# Fitting a nanobody to the mitomycin resistance protein

How do you cover two bulky aromatic rings while satisfying the charged groups around them? Our site on the mitomycin resistance protein from Actinomycetes poses that problem: adjacent tryptophans share a surface with aspartates, arginines and a lysine. Every structure and every effect on binding here comes from computation, with nothing measured in the laboratory.

Here is the target: MSSELSELANVGPAVAAYFDRIGVTAIAQLRGQDPVELYERMSAAHGRRLDPCLLDTVMSAVDQAEGKPARPWWHYTPDRKRLLAGTRP

And here is our starting nanobody: QVQLVESGGGSVQAGGSLRLSCAASGSISDLYAVGWFRQAPGKEREGVAALNIILEARYYANSVKGRFTVSLDNAKNTVYLQMNSLKPEDTALYYCAAQGPGDGFDDLDDDWDYWGQGTQVTVSA

Predicted structure:
């Protein structure tokens, strides 16, 4: 079944499923959310640390929900590396 | 350690179609993402269409959405860009590019580190 979130750029079925597992199924639920916190909840729900590149798409999804332009996922990679540097093993 | 070689460029009249191919020397299924960039004279290089293999996500620039389709043939280790309804403003040097794989656990390669030499597409009015 398609998700409302799949309407967002960079969000395909796999990304939408990660959101669904943490109870996020509507675009409105993304507004004001911390993308790192969402990624960490996704990882905890999955039982292991997920591919860090997923955070690029989560940042994009939050931006789009807040009315910012849809950027390609790789636009977010530098910020993702900076944000995750303090949380890596 | 992926090498990318583009083919399929050429000249075409507006409204026409072309399919670009990008043959890879390594397994494309091991890459994080594959995609196509273009650079028109006097302009910055821009992302046109890309496929995130790990996340099963696609990106298309607004100027090509609905006209271009990126696809992957794992058996042929080849990335395609199908370009329909071509316009003169699509004239550019088109590059195949790839992200990944990284060299270690802590360093996922999420930069576009692998590039082909480019193939010219020219669309006449």
């Amino acid at each position: 079944m398609s998700s409302e979130l799949s309407e967002l750029a960079n969000v395909g079925p796999a990304v939408a499923a990660y959101f669904d597992r943490i109870g996020v199924t509507a675009i409105a639920q993304l507004r004001g959310q911390d993308p790192v916190e969402l990624y960490e909840r996704m990882s905890a729900a999955h039982g292991r640390r997920l591919d860090p590149c997923l955070l690029d798409t989560v940042m994009s999804a939050v931006d789009q929900a807040e009315g910012k332009p849809a950027r390609p996922w790789w636009h977010y990679t530098p910020d993702r590396k900076r944000l995750l540097a303090g949380t890596r093993p | 350690q992926v090498q990318l070689v583009e083919s399929g460029g050429g000249s075409v009249q507006a409204g026409g179609s072309l399919r670009l191919s990008c043959a890879a020397s390594g397994s494309i299924s091991d890459l994080y993402a594959v995609g196509w960039f273009r650079q028109a004279p006097g302009k910055e290089r821009e992302g046109v269409a890309a496929l995130n293999i790990i996340l099963e996500a696609r990106y298309y620039a607004n100027s090509v959405k609905g006209r271009f389709t990126v696809s992957l043939d794992n058996a042929k280790n080849t990335v395609y860009l199908q370009m329909n309804s071509l316009k003169p403003e699509d004239t550019a040097l088109y590059y195949c590019a790839a992200q990944g794989p990284g060299d270690g656990f802590d360093d996922l390669d999420d930069d576009w580190d692998y590039w082909g030499q480019g193939t010219q597409v020219t669309v006449s009015a």

Each round edits the current lead, the best binder so far, and is judged against it.

## Round 1

We begin with p.Tyr32Leu, p.Phe105Asn, p.Asp106Arg and p.Asp111Asn, and predicted affinity hardly moves. Leucine only grazes target Cys53, where tyrosine rested. A backbone hydrogen bond to target Arg88 and a salt bridge to Lys81 disappear, at surprisingly little net cost. We keep the starting design.

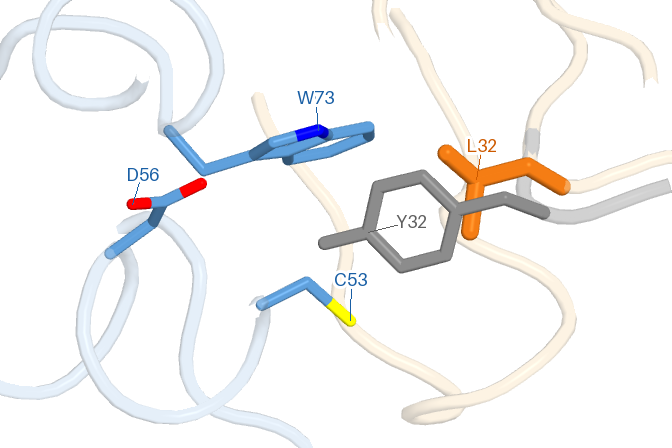
Here is p.Tyr32Leu, old side chain gray and new orange, with target Cys53, Asp56 and Trp73 in blue. Throughout, dashed lines are the polar contacts of just the one model drawn; a bond that most other predictions lack is treated as absent in the text.

## Round 2

With p.Gln99Met, p.Asp106Asn, p.Leu108Val and p.Trp112Ile, the design ranks worse. The original CDR3 residues hydrogen-bond to target Trp73 and Arg88 and lie against Pro52 and both tryptophans. The variant cannot be placed reliably, so we cannot tell which change matters.

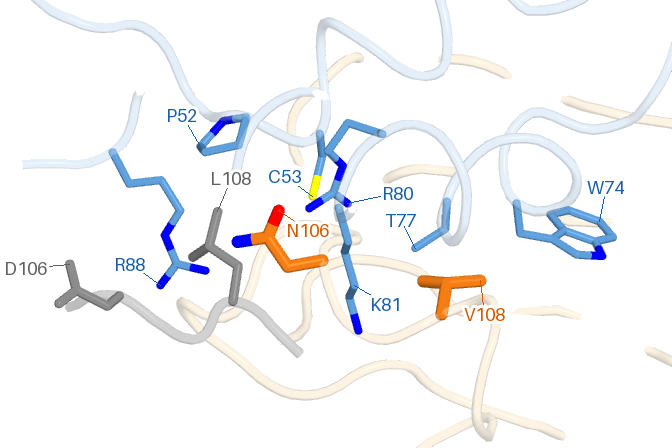
Edits p.Leu108Val and p.Asp106Asn are overlaid on the earlier pose, near target Pro52 and Arg88.

## Round 3

Next come p.Glu56Leu and p.Tyr59Lys, and predicted affinity decreases sharply. Binder Glu56 makes little contact, but Tyr59 spans target Pro72, Trp73 and Trp74. No dependable pose emerges; trading that ring for a flexible, charged chain is the likelier cause.

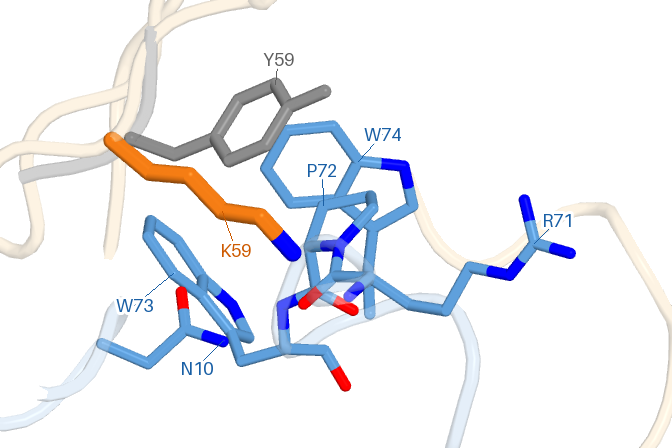
Edit p.Tyr59Lys is overlaid on the earlier pose, beside target Pro72, Trp73 and Trp74.

## Round 4

The variant carrying p.Ala33Arg and p.Leu108Phe is predicted to bind worse. The alanine sat against target Trp73, the leucine against target Pro52. Arginine may crowd the tryptophan, though the new arrangement is uncertain.

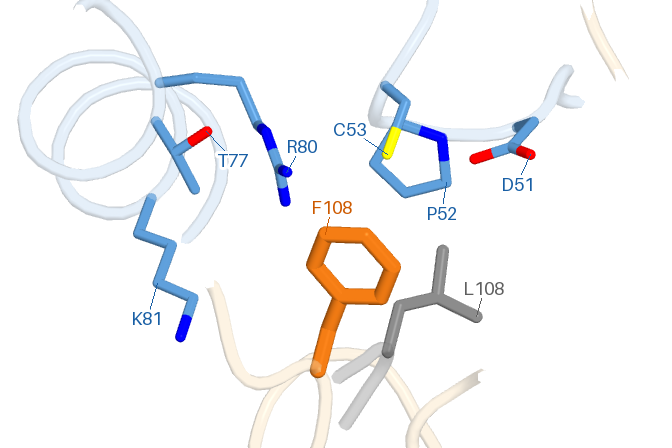
Edit p.Leu108Phe appears with target Pro52, Arg80 and Lys81.

## Round 5

Combining p.Phe105Leu and p.Asp110Gly leaves the ranking about level. Glycine gives up salt bridges to target Arg80 and Lys81. Leucine, replacing a loosely engaged ring, settles against target Asp51 and Pro52, while the loop's backbone gains hydrogen bonds to Arg80 and Lys81. These changes may cancel, and the current lead stays.

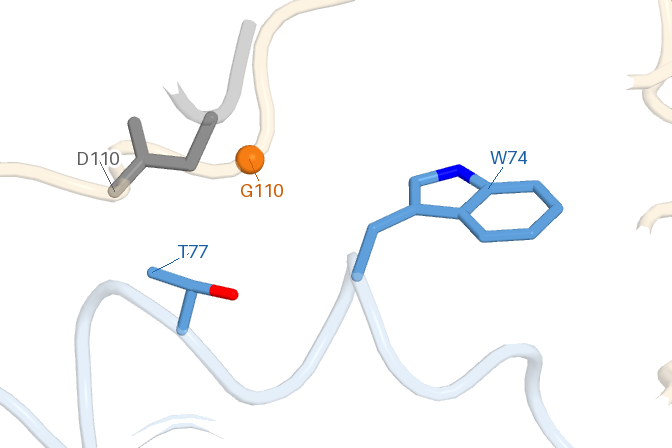
Edit p.Asp110Gly appears near target Trp74 and Thr77, with the old binder overlaid on the new pose.

## Round 6

After p.Ala50Val, p.Leu55Met, p.Ala57Leu and p.Leu108Tyr, the modelled interface deteriorates greatly. All four enlarge residues already touching the target, including binder Ala50 against both tryptophans. Overcrowding is plausible, but there is no trustworthy pose to check.

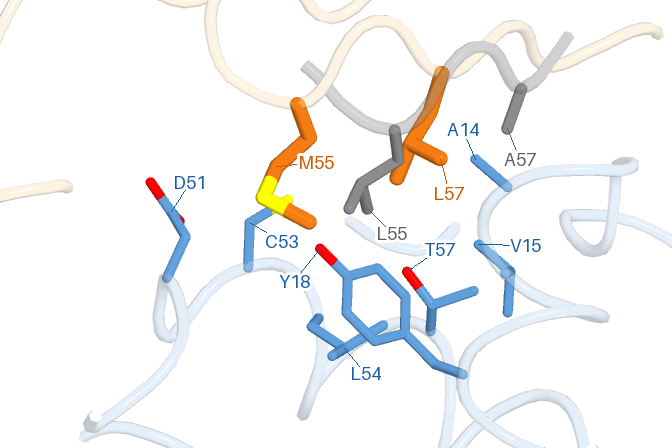
Edits p.Leu55Met and p.Ala57Leu appear with target Val15, Cys53, Leu54 and Thr57.

## Round 7

On its own, p.Leu108Trp leaves predicted affinity essentially unchanged. Leucine touched target Pro52; tryptophan instead leans on target Lys81 and hydrogen-bonds to it through the backbone. This position seems to accept bulk without profiting, and the edit is dropped.

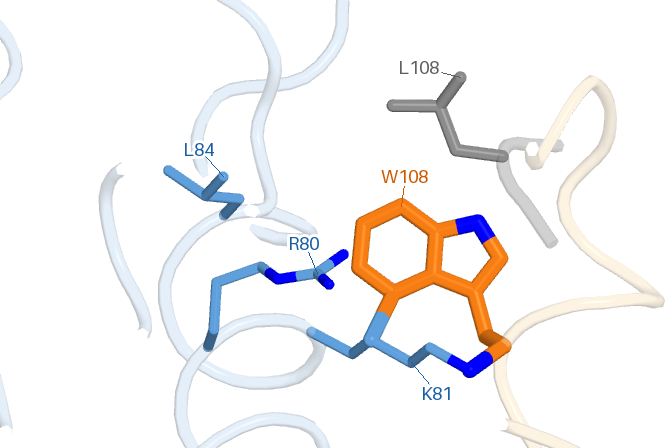
Edit p.Leu108Trp appears near target Arg80, Lys81 and Leu84, with the old binder overlaid on the new pose.

## Round 8

With p.Ala57Ser and p.Asp109Ser, predicted affinity increases. Alanine simply touched target Asn10, whereas serine hydrogen-bonds to its backbone and contacts Val11. A small hydroxyl suits an exposed peptide group, and binder position 109 has no lasting contact either way, so Ser57 is the likelier contributor. Both edits enter the current lead.

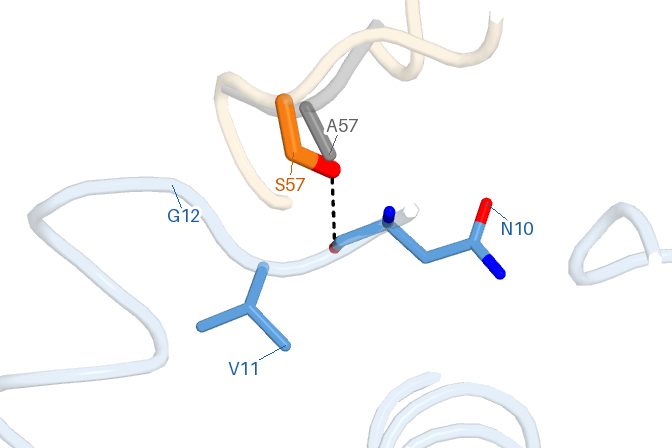
Edit p.Ala57Ser appears beside target Asn10, Val11 and Gly12.

## Round 9

Now take p.Ala50Lys and p.Asp110Gly: the design ranks far worse, and its placement is unresolved. Glycine removes the charge that paired with target Arg80, but was tolerated in round 5. Suspicion therefore falls on a long, charged lysine where alanine met the target tryptophans.

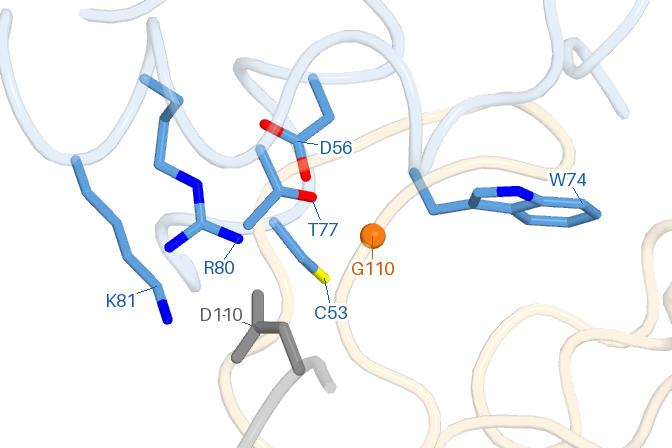
Edit p.Asp110Gly is overlaid on the earlier pose, near target Asp56, Thr77 and Arg80.

## Round 10

The single edit p.Asp107Gly ranks about the same. A backbone hydrogen bond to target Lys81 goes, and binder Asp110 loses both its bridge to target Arg80 and its unfavorable closeness to target Asp56. Binder Leu108 regains target Pro52. The trade looks even, and we keep the current lead.

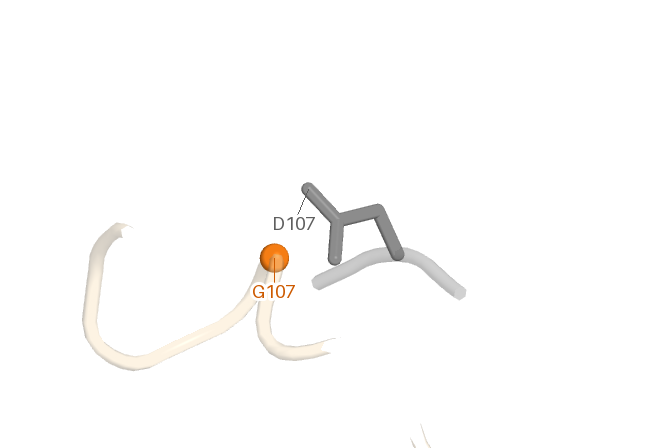
Edit p.Asp107Gly appears with no target residue near enough to draw.

## Round 11

Pairing p.Ala50Asn with p.Asn52Val makes predicted affinity decrease steeply. Both original residues touch target Trp73, and the alanine also meets Trp74. Without a credible new pose, we can only infer that this snug spot resists added bulk or branching.

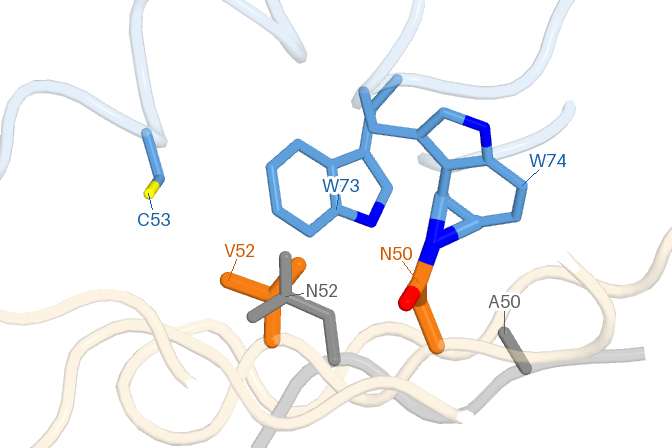
Edits p.Ala50Asn and p.Asn52Val appear with target Cys53, Trp73 and Trp74.

## Round 12

With p.Ser57Asn and p.Asp107Pro, the nanobody is predicted to bind worse. The old residues hydrogen-bonded to target Asn10 and Lys81; both replacements meet Trp73 in a shifted pose. Despite new hydrogen bonds, binder Ala33, Phe37 and Ala50 lose tryptophan contacts, which probably outweighs the gains.

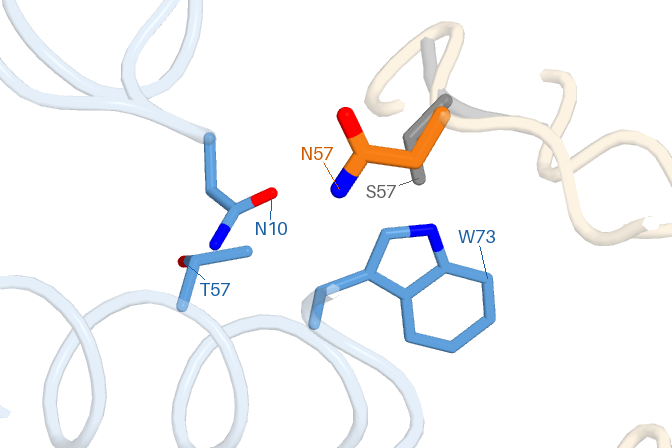
Edit p.Ser57Asn appears near target Asn10, Thr57 and Trp73, with the old binder overlaid on the new pose.

## Round 13

We apply p.Asn52Asp, p.Leu55Lys, p.Ser57Gly and p.Gln99Pro, and the modelled interface deteriorates severely. Charges replace neutral residues against target Trp73 and the nonpolar patch of Val15, Cys53 and Leu54, while side chains that hydrogen-bonded to the target vanish. Burying charge could be costly, but the pose is too uncertain to say.

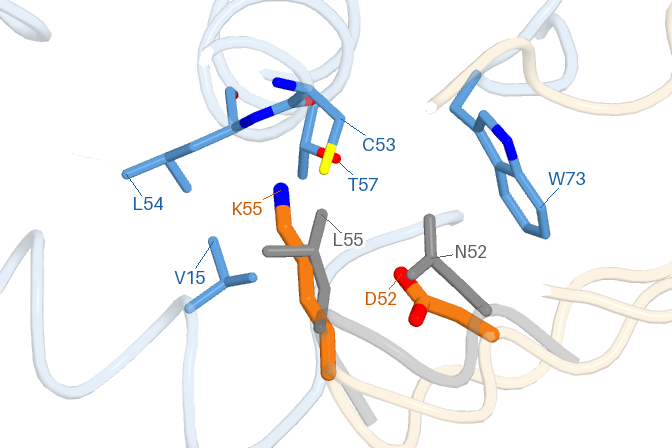
Edits p.Leu55Lys and p.Asn52Asp are overlaid on the earlier pose, near target Val15, Leu54 and Trp73.

## Round 14

Together, p.Asn52Gly, p.Ser57Leu, p.Asp103Tyr and p.Asp110His rank worse. Salt bridges to target Arg88 and Arg80 go, although histidine hydrogen-bonds to the latter. Glycine scarcely reaches target Trp73, and leucine swaps the bond to target Asn10 for packing against Thr57 and Trp73. Any of these losses could contribute.

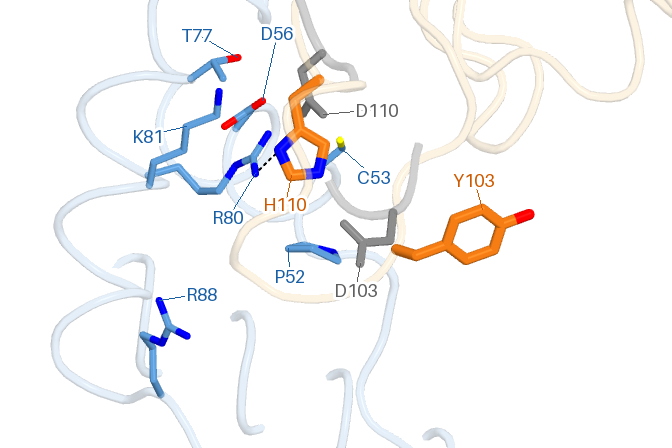
Edits p.Asp110His and p.Asp103Tyr appear with target Cys53, Arg80 and Arg88.

## Round 15

Next are p.Ala33Thr and p.Tyr59Phe, and the design is predicted to bind far worse. Both positions keep their partners, so their own contacts do not explain it. Elsewhere, binder Phe37 leaves target Trp74 and binder Gln99 loses its bond to target Trp73, suggesting a disturbed fit around the rings.

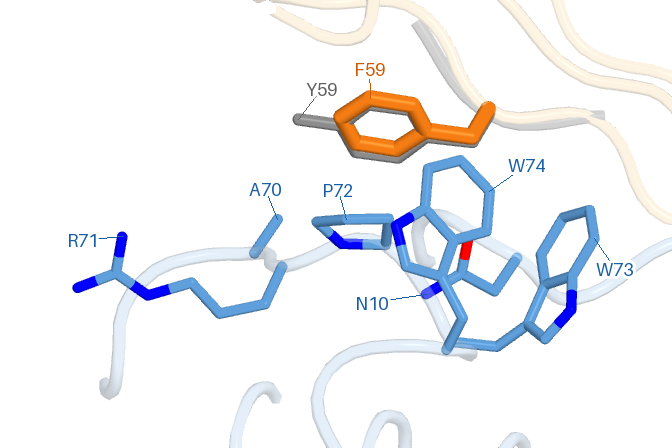
Edit p.Tyr59Phe appears with target Arg71, Pro72, Trp73 and Trp74.

## Round 16

With p.Asp106Lys alone, predicted affinity decreases greatly, and no convincing pose remains. In the current lead, this aspartate forms a salt bridge with target Arg88, so lysine may bring repulsion. Yet arginine was tolerated here in round 1, when the contact lost was through the backbone. Context apparently matters.

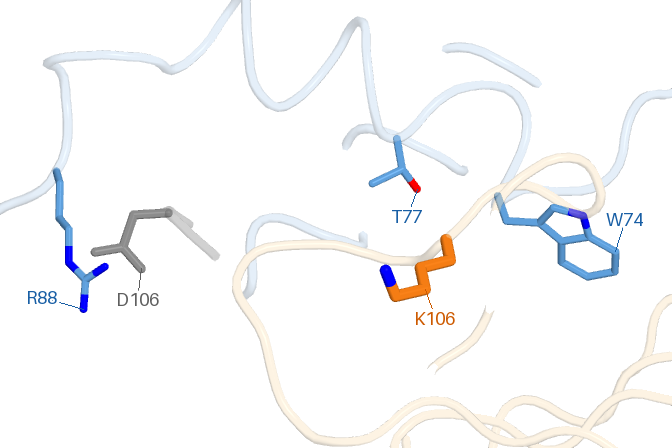
Edit p.Asp106Lys is overlaid on the earlier pose, near target Trp74, Thr77 and Arg88.

## Round 17

After p.Glu56Arg, p.Gln99Met, p.Leu108Gly and p.Trp112Phe, the modelled interface improves. Phenylalanine preserves aromatic packing against target Trp74, methionine gives up the hydrogen bond to target Trp73, and binder positions 56 and 108 remain peripheral. These contacts leave the gain unexplained. All four edits join the current lead.

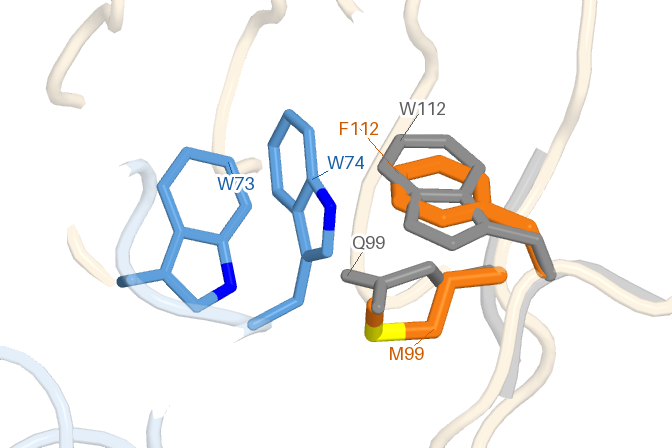
Edits p.Gln99Met and p.Trp112Phe appear beside target Trp73 and Trp74.

## Round 18

With p.Tyr32Arg alone, predicted affinity increases greatly. Tyrosine merely brushed target Asp51; arginine forms a salt bridge with it, and binder Phe105 gains contact with target Pro52. A long, positive side chain reaching that carboxylate is the likely explanation, and we keep the edit.

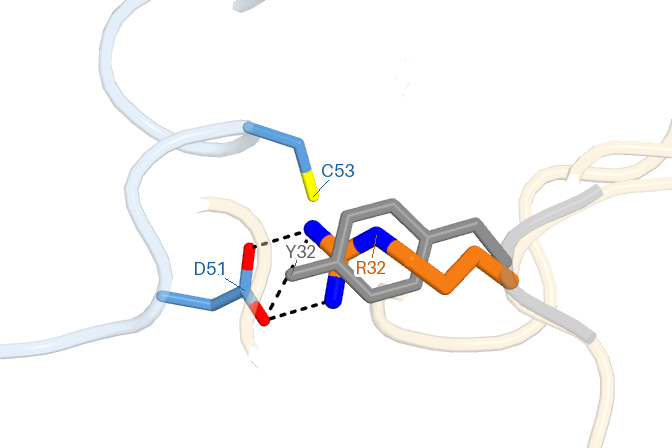
Edit p.Tyr32Arg appears beside target Asp51 and Cys53.

## What this target wants

The best design comes from round 18 and ranks far better than the start. It carries p.Tyr32Arg, p.Glu56Arg, p.Ala57Ser, p.Gln99Met, p.Leu108Gly, p.Asp109Ser and p.Trp112Phe, and its interface is predicted with confidence.

Its sequence is: QVQLVESGGGSVQAGGSLRLSCAASGSISDLRAVGWFRQAPGKEREGVAALNIILRSRYYANSVKGRFTVSLDNAKNTVYLQMNSLKPEDTALYYCAAMGPGDGFDDGSDDFDYWGQGTQVTVSA

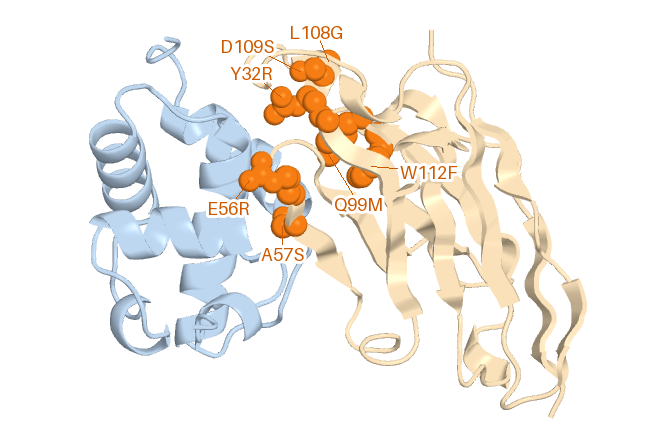
The whole complex shows the target in pale blue, the binder in pale orange and the changed side chains as orange spheres.

The predictions favor a close fit around target Trp73 and Trp74, built from the binder's small Ala33 and Ala50, neutral Asn52, and aromatic Phe37, Tyr59 and Phe112. Beside this core, they favor nonpolar binder Leu55 against target Val15, Cys53 and Leu54, and a small hydrogen-bonding residue at binder position 57 facing the backbone of target Asn10.

Around the edge, they favor complementary charges. Binder Arg32 opposite target Asp51 is the only gain traced to a single edit. Acidic binder Asp103 pairs with target Arg88, and binder Asp110 with target Arg80 and Lys81, although Asp110 can be replaced in some settings.

Binder positions 107 and 108 tolerate some variation. The predictions argue against lysine at 106 and, on the evidence of combined edits, against enlarging 33 or 50, adding charge at 52 or 55, or replacing Tyr59.